# Antibody Fv design against a cupin domain-containing protein

Target, a cupin domain-containing protein: MVEPVNLKEHIEYSTGSVVSRTLKENRAGTITLFAFDAGQGLSEHSAPFDAVVQVIDGEGRFIIGGEEHDLKSGQLIIMPANVPHAVRAKQKFKMLLTMLRA

Starting Fv, numbered sequentially along each chain: VH: QVQLQQSGPRLVRPSQTLSLTCAISGDSISSLYIPWSWIRQSPSRGLEWLGRTVYKSKWNNEYAVSVKSRITVNPDTSRNQFTLQLNSVTPEDTALYYCARIRSGPLGFYFAYWGQGTLVTVSS VL: QSALTQPASVSGSPGQSITISCTGTSSDIGKYDYVTWYQQHPDKAPKVLLYYAFIRPSGVSSRFSGSKSGNTASLTISGLQAEDQADYHCSSYTSSKQWVFGGGTKLTVL

Backbone model:
Amino acid sequence: MVEPVNLKEHIEYSTGSVVSRTLKENRAGTITLFAFDAGQGLSEHSAPFDAVVQVIDGEGRFIIGGEEHDLKSGQLIIMPANVPHAVRAKQKFKMLLTMLRA
Amino acid sequence: QVQLQQSGPRLVRPSQTLSLTCAISGDSISSLYIPWSWIRQSPSRGLEWLGRTVYKSKWNNEYAVSVKSRITVNPDTSRNQFTLQLNSVTPEDTALYYCARIRSGPLGFYFAYWGQGTLVTVSS
Amino acid sequence: QSALTQPASVSGSPGQSITISCTGTSSDIGKYDYVTWYQQHPDKAPKVLLYYAFIRPSGVSSRFSGSKSGNTASLTISGLQAEDQADYHCSSYTSSKQWVFGGGTKLTVL
């Protein structure tokens, strides 16, 4: 994929659901788009890799190590490896998630 | 694009060892924290996960309880592949065997990539 | 015996909605959200429809949706179409590091 991608338009919301779209996966990590309808979220979990989250549309709530962070479009947060985290969509939002495998 | 290509015999006699190979392209067998798995399918038992190998500073294996005493999954870094060895097979081990890779990602925890399948018949 | 319980078969007519259940225990479906639903057509490898109980990969029809309550996960197919005729499998991950599957459900579109 050599052509530029408009991130907001590259994934669509779906009523009552969470949709994902992987843009890249290799041994260095992944780059994935997510679209959350209002009221959706991801239960608390952890992963063995750092994950860089960029909100690209709307506003999302991220609970990292028990602390809440509200991110709006244009903001970035790092979810450190092995720290429990959860995601909540009070309103619909989209994010770009980059996982670093190192 | 990750692709998995299987090879190995389709007929195995009872009491022998079933041995299958899964060659990997588009990724490395040594990718950190990526489980490489074997799954089989039969009409009587459906899909069964058999075991996996994963590199986490050293190779770590986990096997299904039902086959743990008979199974080995081995990585081969020089050929970028991994193998299944199932000892002392019986006709109950007749199944369609798949190799599979779990999707890597903070939320990816499912078998996203599958080999083409190898139907192995165990009979005399 | 499968670790997860699915109905052996379900059927529906084009345009209807159907639901396939997958029941486990407090050590798998009741503990984690790592429920995955796979569709399998004859002579094909399984294909992911939903993961994490309800996340749908881009490219999978929005007619497929998932939910989970207690020890039971559900796959719902709305607007049933002839091509939905296939086998459907659920899977989960256990607290003892085992992947487990349901016995599979054959969907017949009438």

All structures and outcomes here are predictions, not measurements.

## Trial 1

Heavy S31E changes a serine that grazes target R27 and R101, and light I55Y replaces an isoleucine packed against target V18 and L42. Predicted affinity falls sharply, and the starting design remains the template. No reliable pose emerges. Tyrosine may be too bulky for this hydrophobic site, although either mutation could be responsible.

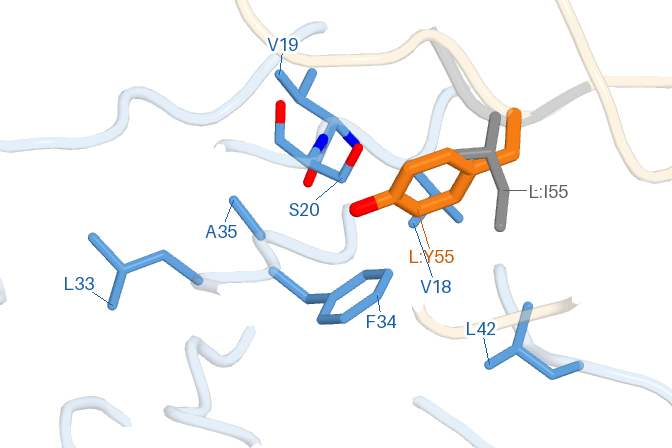
Light I55Y overlaid on the earlier pose near target V18, F34 and L42, with the old side chain gray, the new orange and target residues blue. Each close-up shows one of several predicted models, with close polar atoms joined by dashes; the text follows the consensus of the predictions, so the two can differ.

## Trial 2

Heavy R103K alters a salt-bridge partner of target E25, while light I55G removes the side chain lying against target V18 and L42. Again predicted affinity falls steeply, and the complex cannot be modelled confidently. Lysine keeps the charge, so lost packing and added flexibility at glycine seem the likelier cause.

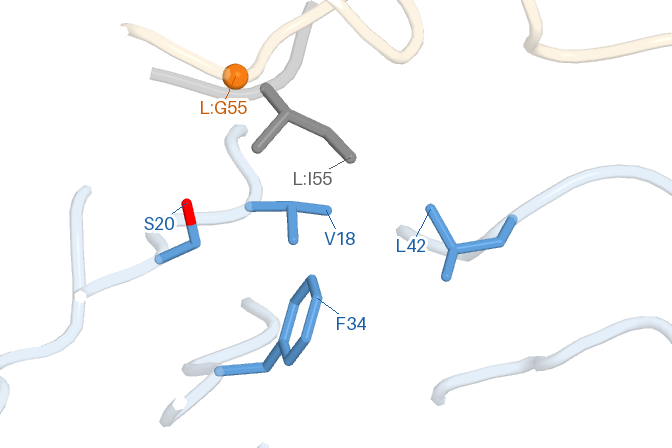
Light I55G beside target V18, F34 and L42.

## Trial 3

Light R56G and light S58D change CDR-L2 residues whose backbones pair with the target strand at V18 and S20. The arginine also hydrogen-bonds to target S14, and the serine touches target R21. Predicted affinity falls. Backbone pairing survives and aspartate forms a salt bridge with R21, but losing the S14 bond and loosening the loop may cost more.

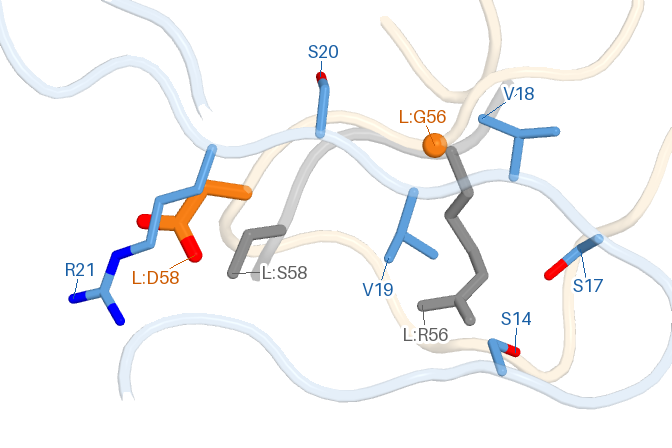
Light R56G and S58D with target S14, V18, S20 and R21.

## Trial 4

Heavy Y33F modifies a ring resting on target P48 and F49. Light Y52R replaces one that touches target L42 and hydrogen-bonds to H45 and the S43 backbone. Predicted affinity is essentially unchanged, and neither mutation is kept. Phenylalanine retains the F49 contact, while arginine lies along L42 and H45 and preserves the backbone bond, apparently an adequate substitute.

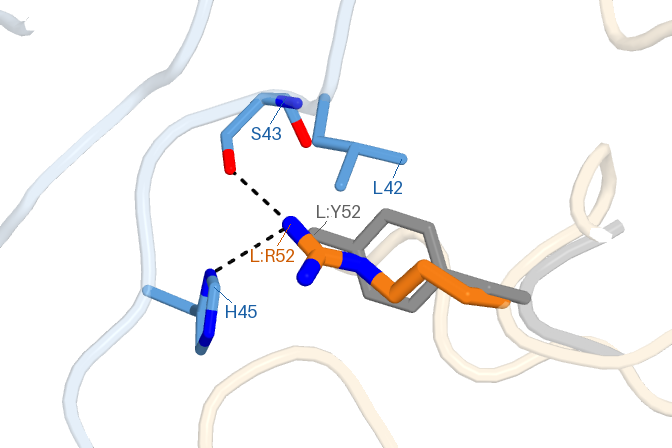
Light Y52R with target L42, S43 and H45.

## Trial 5

Heavy L107N replaces a CDR-H3 leucine nestled against target F34, L42 and H45, and light Y51V removes a framework hydrogen bond to target S20. The result is a large fall in predicted affinity. There is no dependable pose to inspect, but a polar amide plausibly suits this largely hydrophobic site poorly, and the missing bond may contribute.

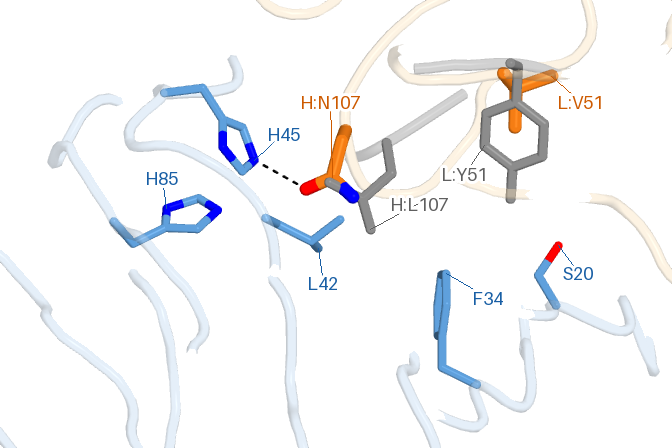
Heavy L107N and light Y51V near target S20, F34, L42 and H45.

## Trial 6

Heavy S28E and light P57V change residues that only brush target R27 and S20, respectively. Predicted affinity holds about level, so the template stays. Glutamate forms a salt bridge with R27, and valine remains peripheral. Losses elsewhere may offset the bridge: heavy I34 leaves target R101, and heavy Y113 stops bonding to target E25.

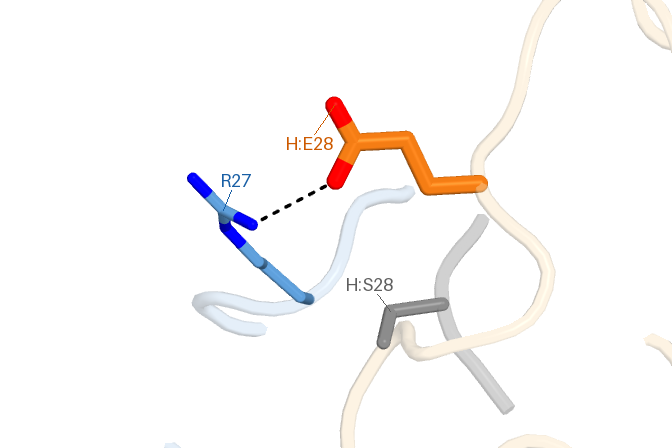
Heavy S28E beside target R27.

## Trial 7

Heavy Y33D removes the ring on target P48 and F49, and light F54N removes another on target V18. Predicted affinity rises markedly, making this variant the template. Aspartate still touches F49, the backbones of heavy L32 and D33 now hydrogen-bond to target R101, and asparagine bonds to target Q40. A smaller, acidic residue may help CDR-H1 settle against the target arginine, though the two mutations' contributions cannot be separated.

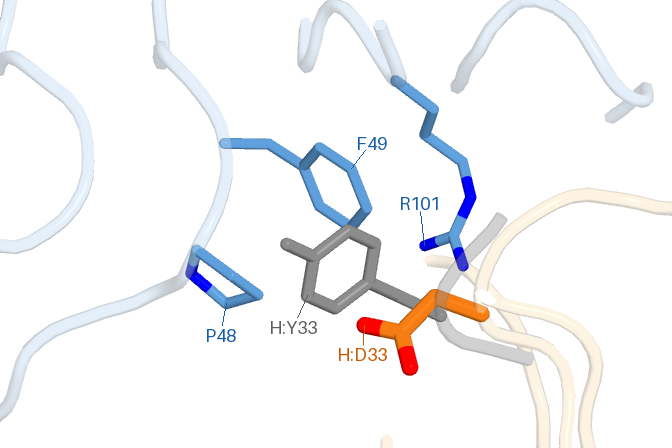
Heavy Y33D with target P48, F49 and R101.

## Trial 8

Heavy Y113K replaces a hydrogen-bond partner of target E25, and light I55V shortens a side chain now spanning target V18, F34 and L42. Predicted affinity falls relative to the new template. Lysine finds no stable partner despite its complementary charge, and valine reaches only V18. Together with the tyrosine and glycine variants, this suggests that light position 55 is sensitive to size.

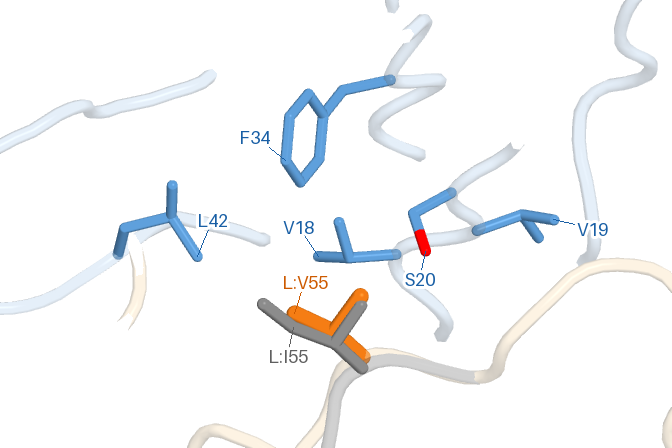
Light I55V with target V18, F34 and L42.

## Trial 9

Heavy L32A trims a leucine contacting target F49 and A102, while light N54W replaces the partner of target Q40. A fall in predicted affinity follows. Alanine keeps the backbone bond to target R101 but loses the packing, and tryptophan bonds to the target G41 backbone instead of Q40. That new bond probably cannot repay the losses.

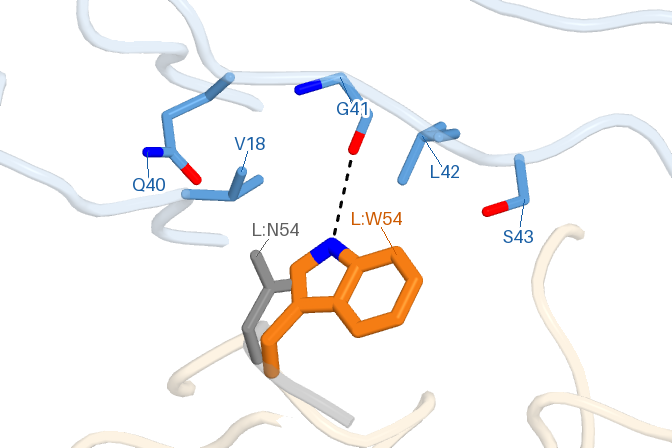
Light N54W near target V18, Q40 and G41.

## Trial 10

Heavy R101K changes an arginine salt-bridged to target E25. Light Y52F removes the hydroxyl from a tyrosine that rests on target L42 and hydrogen-bonds to S43 and H45. Predicted affinity rises, and both mutations enter the template. Lysine scarcely reaches E25, while phenylalanine packs against L42 and H45. Ring packing may matter more here than the hydroxyl's bonds, but the contacts do not clearly explain the gain.

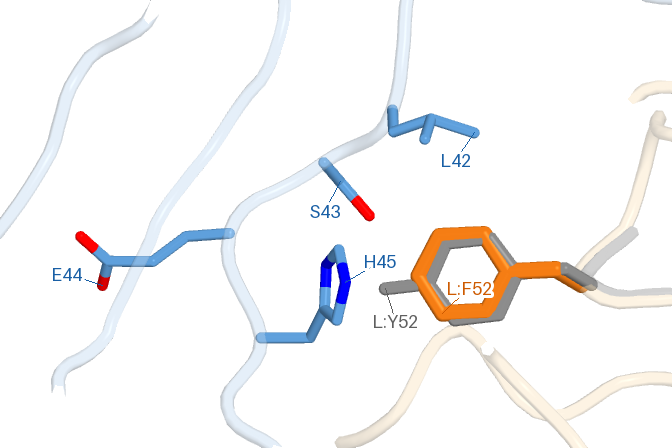
Light Y52F with target L42, S43 and H45.

## Trial 11

Heavy L32E puts a charge where leucine touches target F49 and bonds through its backbone to target R101. Heavy Y113R replaces the tyrosine bonded to target E25. With this pair, predicted affinity falls. Glutamate merely skims target R27, arginine makes no lasting contact, and heavy S104 loses its bonds to E25. Both positions seem to prefer their large, uncharged residues.

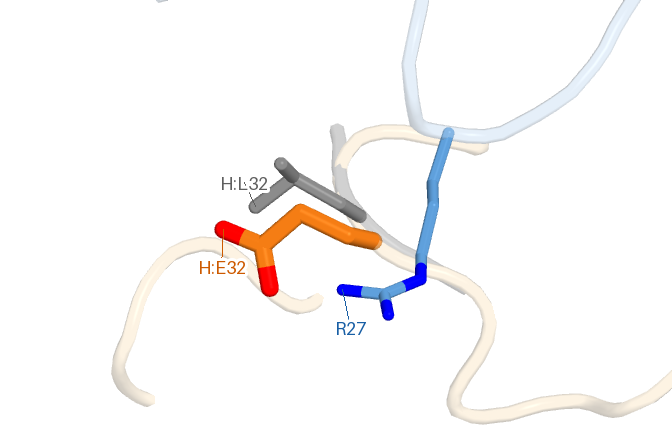
Heavy L32E near target R27, with the old binder overlaid on the new pose.

## Trial 12

Light Y34N replaces a ring lightly touching target H45 and S46, and light F52Y restores the hydroxyl on the ring against target L42 and H45. Predicted affinity falls. Tyrosine regains bonds to H45 and the target S43 backbone, while asparagine makes no consistent contact. Those bonds may not cover the cost of desolvating the hydroxyl, or light Y34 may support neighboring loops.

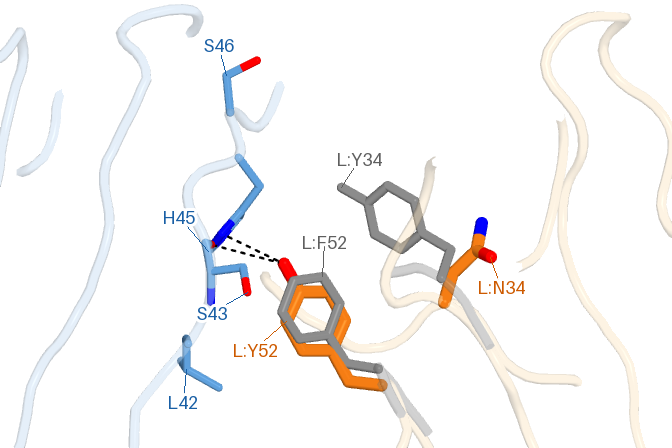
Light F52Y and Y34N with target L42, S43, H45 and S46.

## Trial 13

Heavy L107H changes the leucine on target L42 and H45, and light P57H changes a proline that hardly meets target S20. Predicted affinity falls far below the template's. Heavy H107 keeps both contacts and adds a bond to H45, while light H57 stays marginal. However, heavy R103 and S104 lose hydrogen bonds to target T22 and E25, respectively. As with asparagine, a polar residue at position 107 may unsettle CDR-H3.

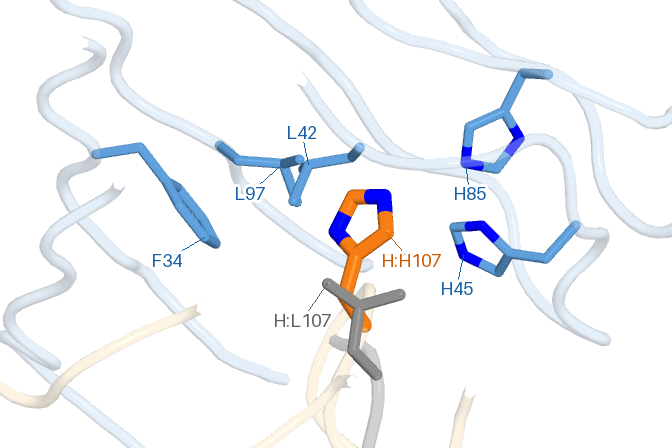
Heavy L107H among target F34, L42, H45 and L97.

## Trial 14

Light D33S alters a hydrogen-bond partner of target S43, and light F52H replaces the ring on target L42 and H45. The fall in predicted affinity is large. Serine preserves the S43 bond, but histidine loses the H45 contact, and the heavy-chain bonds lost in trial 13 disappear again. Histidine may cover this surface less well than the larger phenylalanine, tyrosine or arginine.

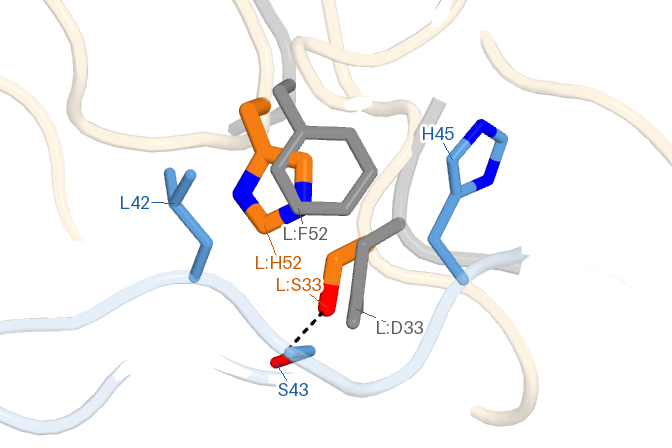
Light F52H and D33S with target L42, S43 and H45.

## Trial 15

Heavy K101R restores arginine where lysine scarcely reaches target E25. Heavy R103S removes an arginine that hydrogen-bonds to target T22 and forms a salt bridge with E25. Predicted affinity rises, and both mutations are kept. Heavy R101 takes over the bridge, heavy S103 only grazes E25, and heavy S31 gains a bond to target R27. One well-placed positive charge may serve this glutamate better than two crowded together.

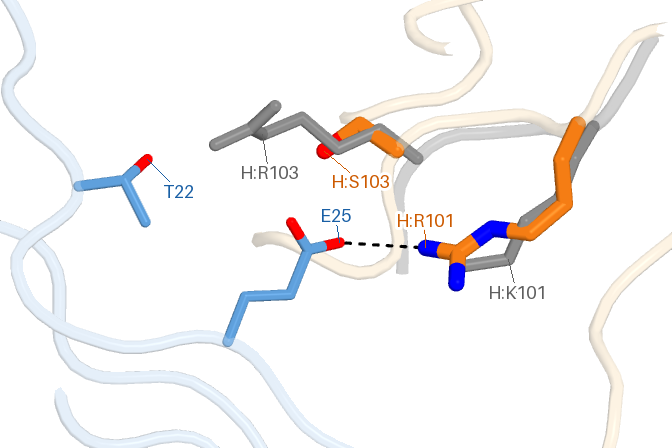
Heavy R103S and K101R with target T22 and E25.

## Final design

The best design carries heavy Y33D and R103S with light Y52F and F54N. Its interface is confidently modelled, and its predicted affinity is far above that of the starting Fv.

Final sequence: VH: QVQLQQSGPRLVRPSQTLSLTCAISGDSISSLDIPWSWIRQSPSRGLEWLGRTVYKSKWNNEYAVSVKSRITVNPDTSRNQFTLQLNSVTPEDTALYYCARISSGPLGFYFAYWGQGTLVTVSS VL: QSALTQPASVSGSPGQSITISCTGTSSDIGKYDYVTWYQQHPDKAPKVLLYFANIRPSGVSSRFSGSKSGNTASLTISGLQAEDQADYHCSSYTSSKQWVFGGGTKLTVL

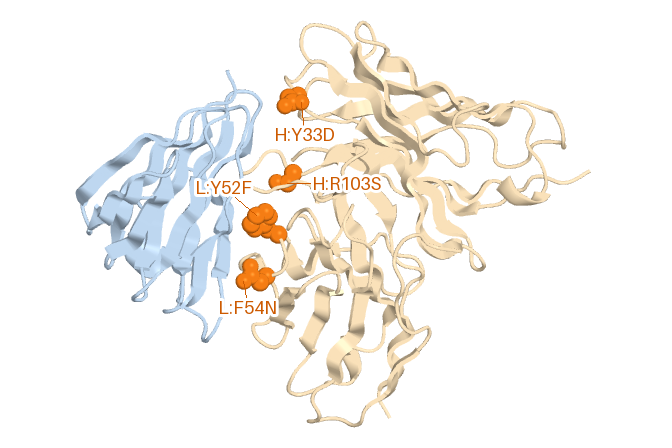
The final complex, with the target pale blue, the binder pale orange and side chains that differ from the start as orange spheres.

## What the predictions favor

Because mutations were paired, preferences at single positions are inferences. The predictions favor hydrophobic coverage around target V18, F34, L42 and H45, supplied by heavy P106 and L107 and light F52 and I55. Alongside this patch, light R56 and S58 pair with the target strand, while light D33, Y51 and N54 offer polar groups to target S43, S20 and Q40, respectively.

Target E25 appears best served by one arginine, heavy R101, plus hydrogen bonds from heavy S104 and Y113. Near target F49 and R101, the favored pair is leucine at heavy 32 and a small acidic residue at heavy 33.

The predictions argue against resizing light I55, polar residues at heavy 107, positive charges at heavy 113, and shortening or charging heavy L32. They also disfavor histidine at light 52, bulky rings at light 54 and glycine at light 56. An added hydrogen bond or salt bridge is no assurance of higher predicted affinity when established contacts are lost.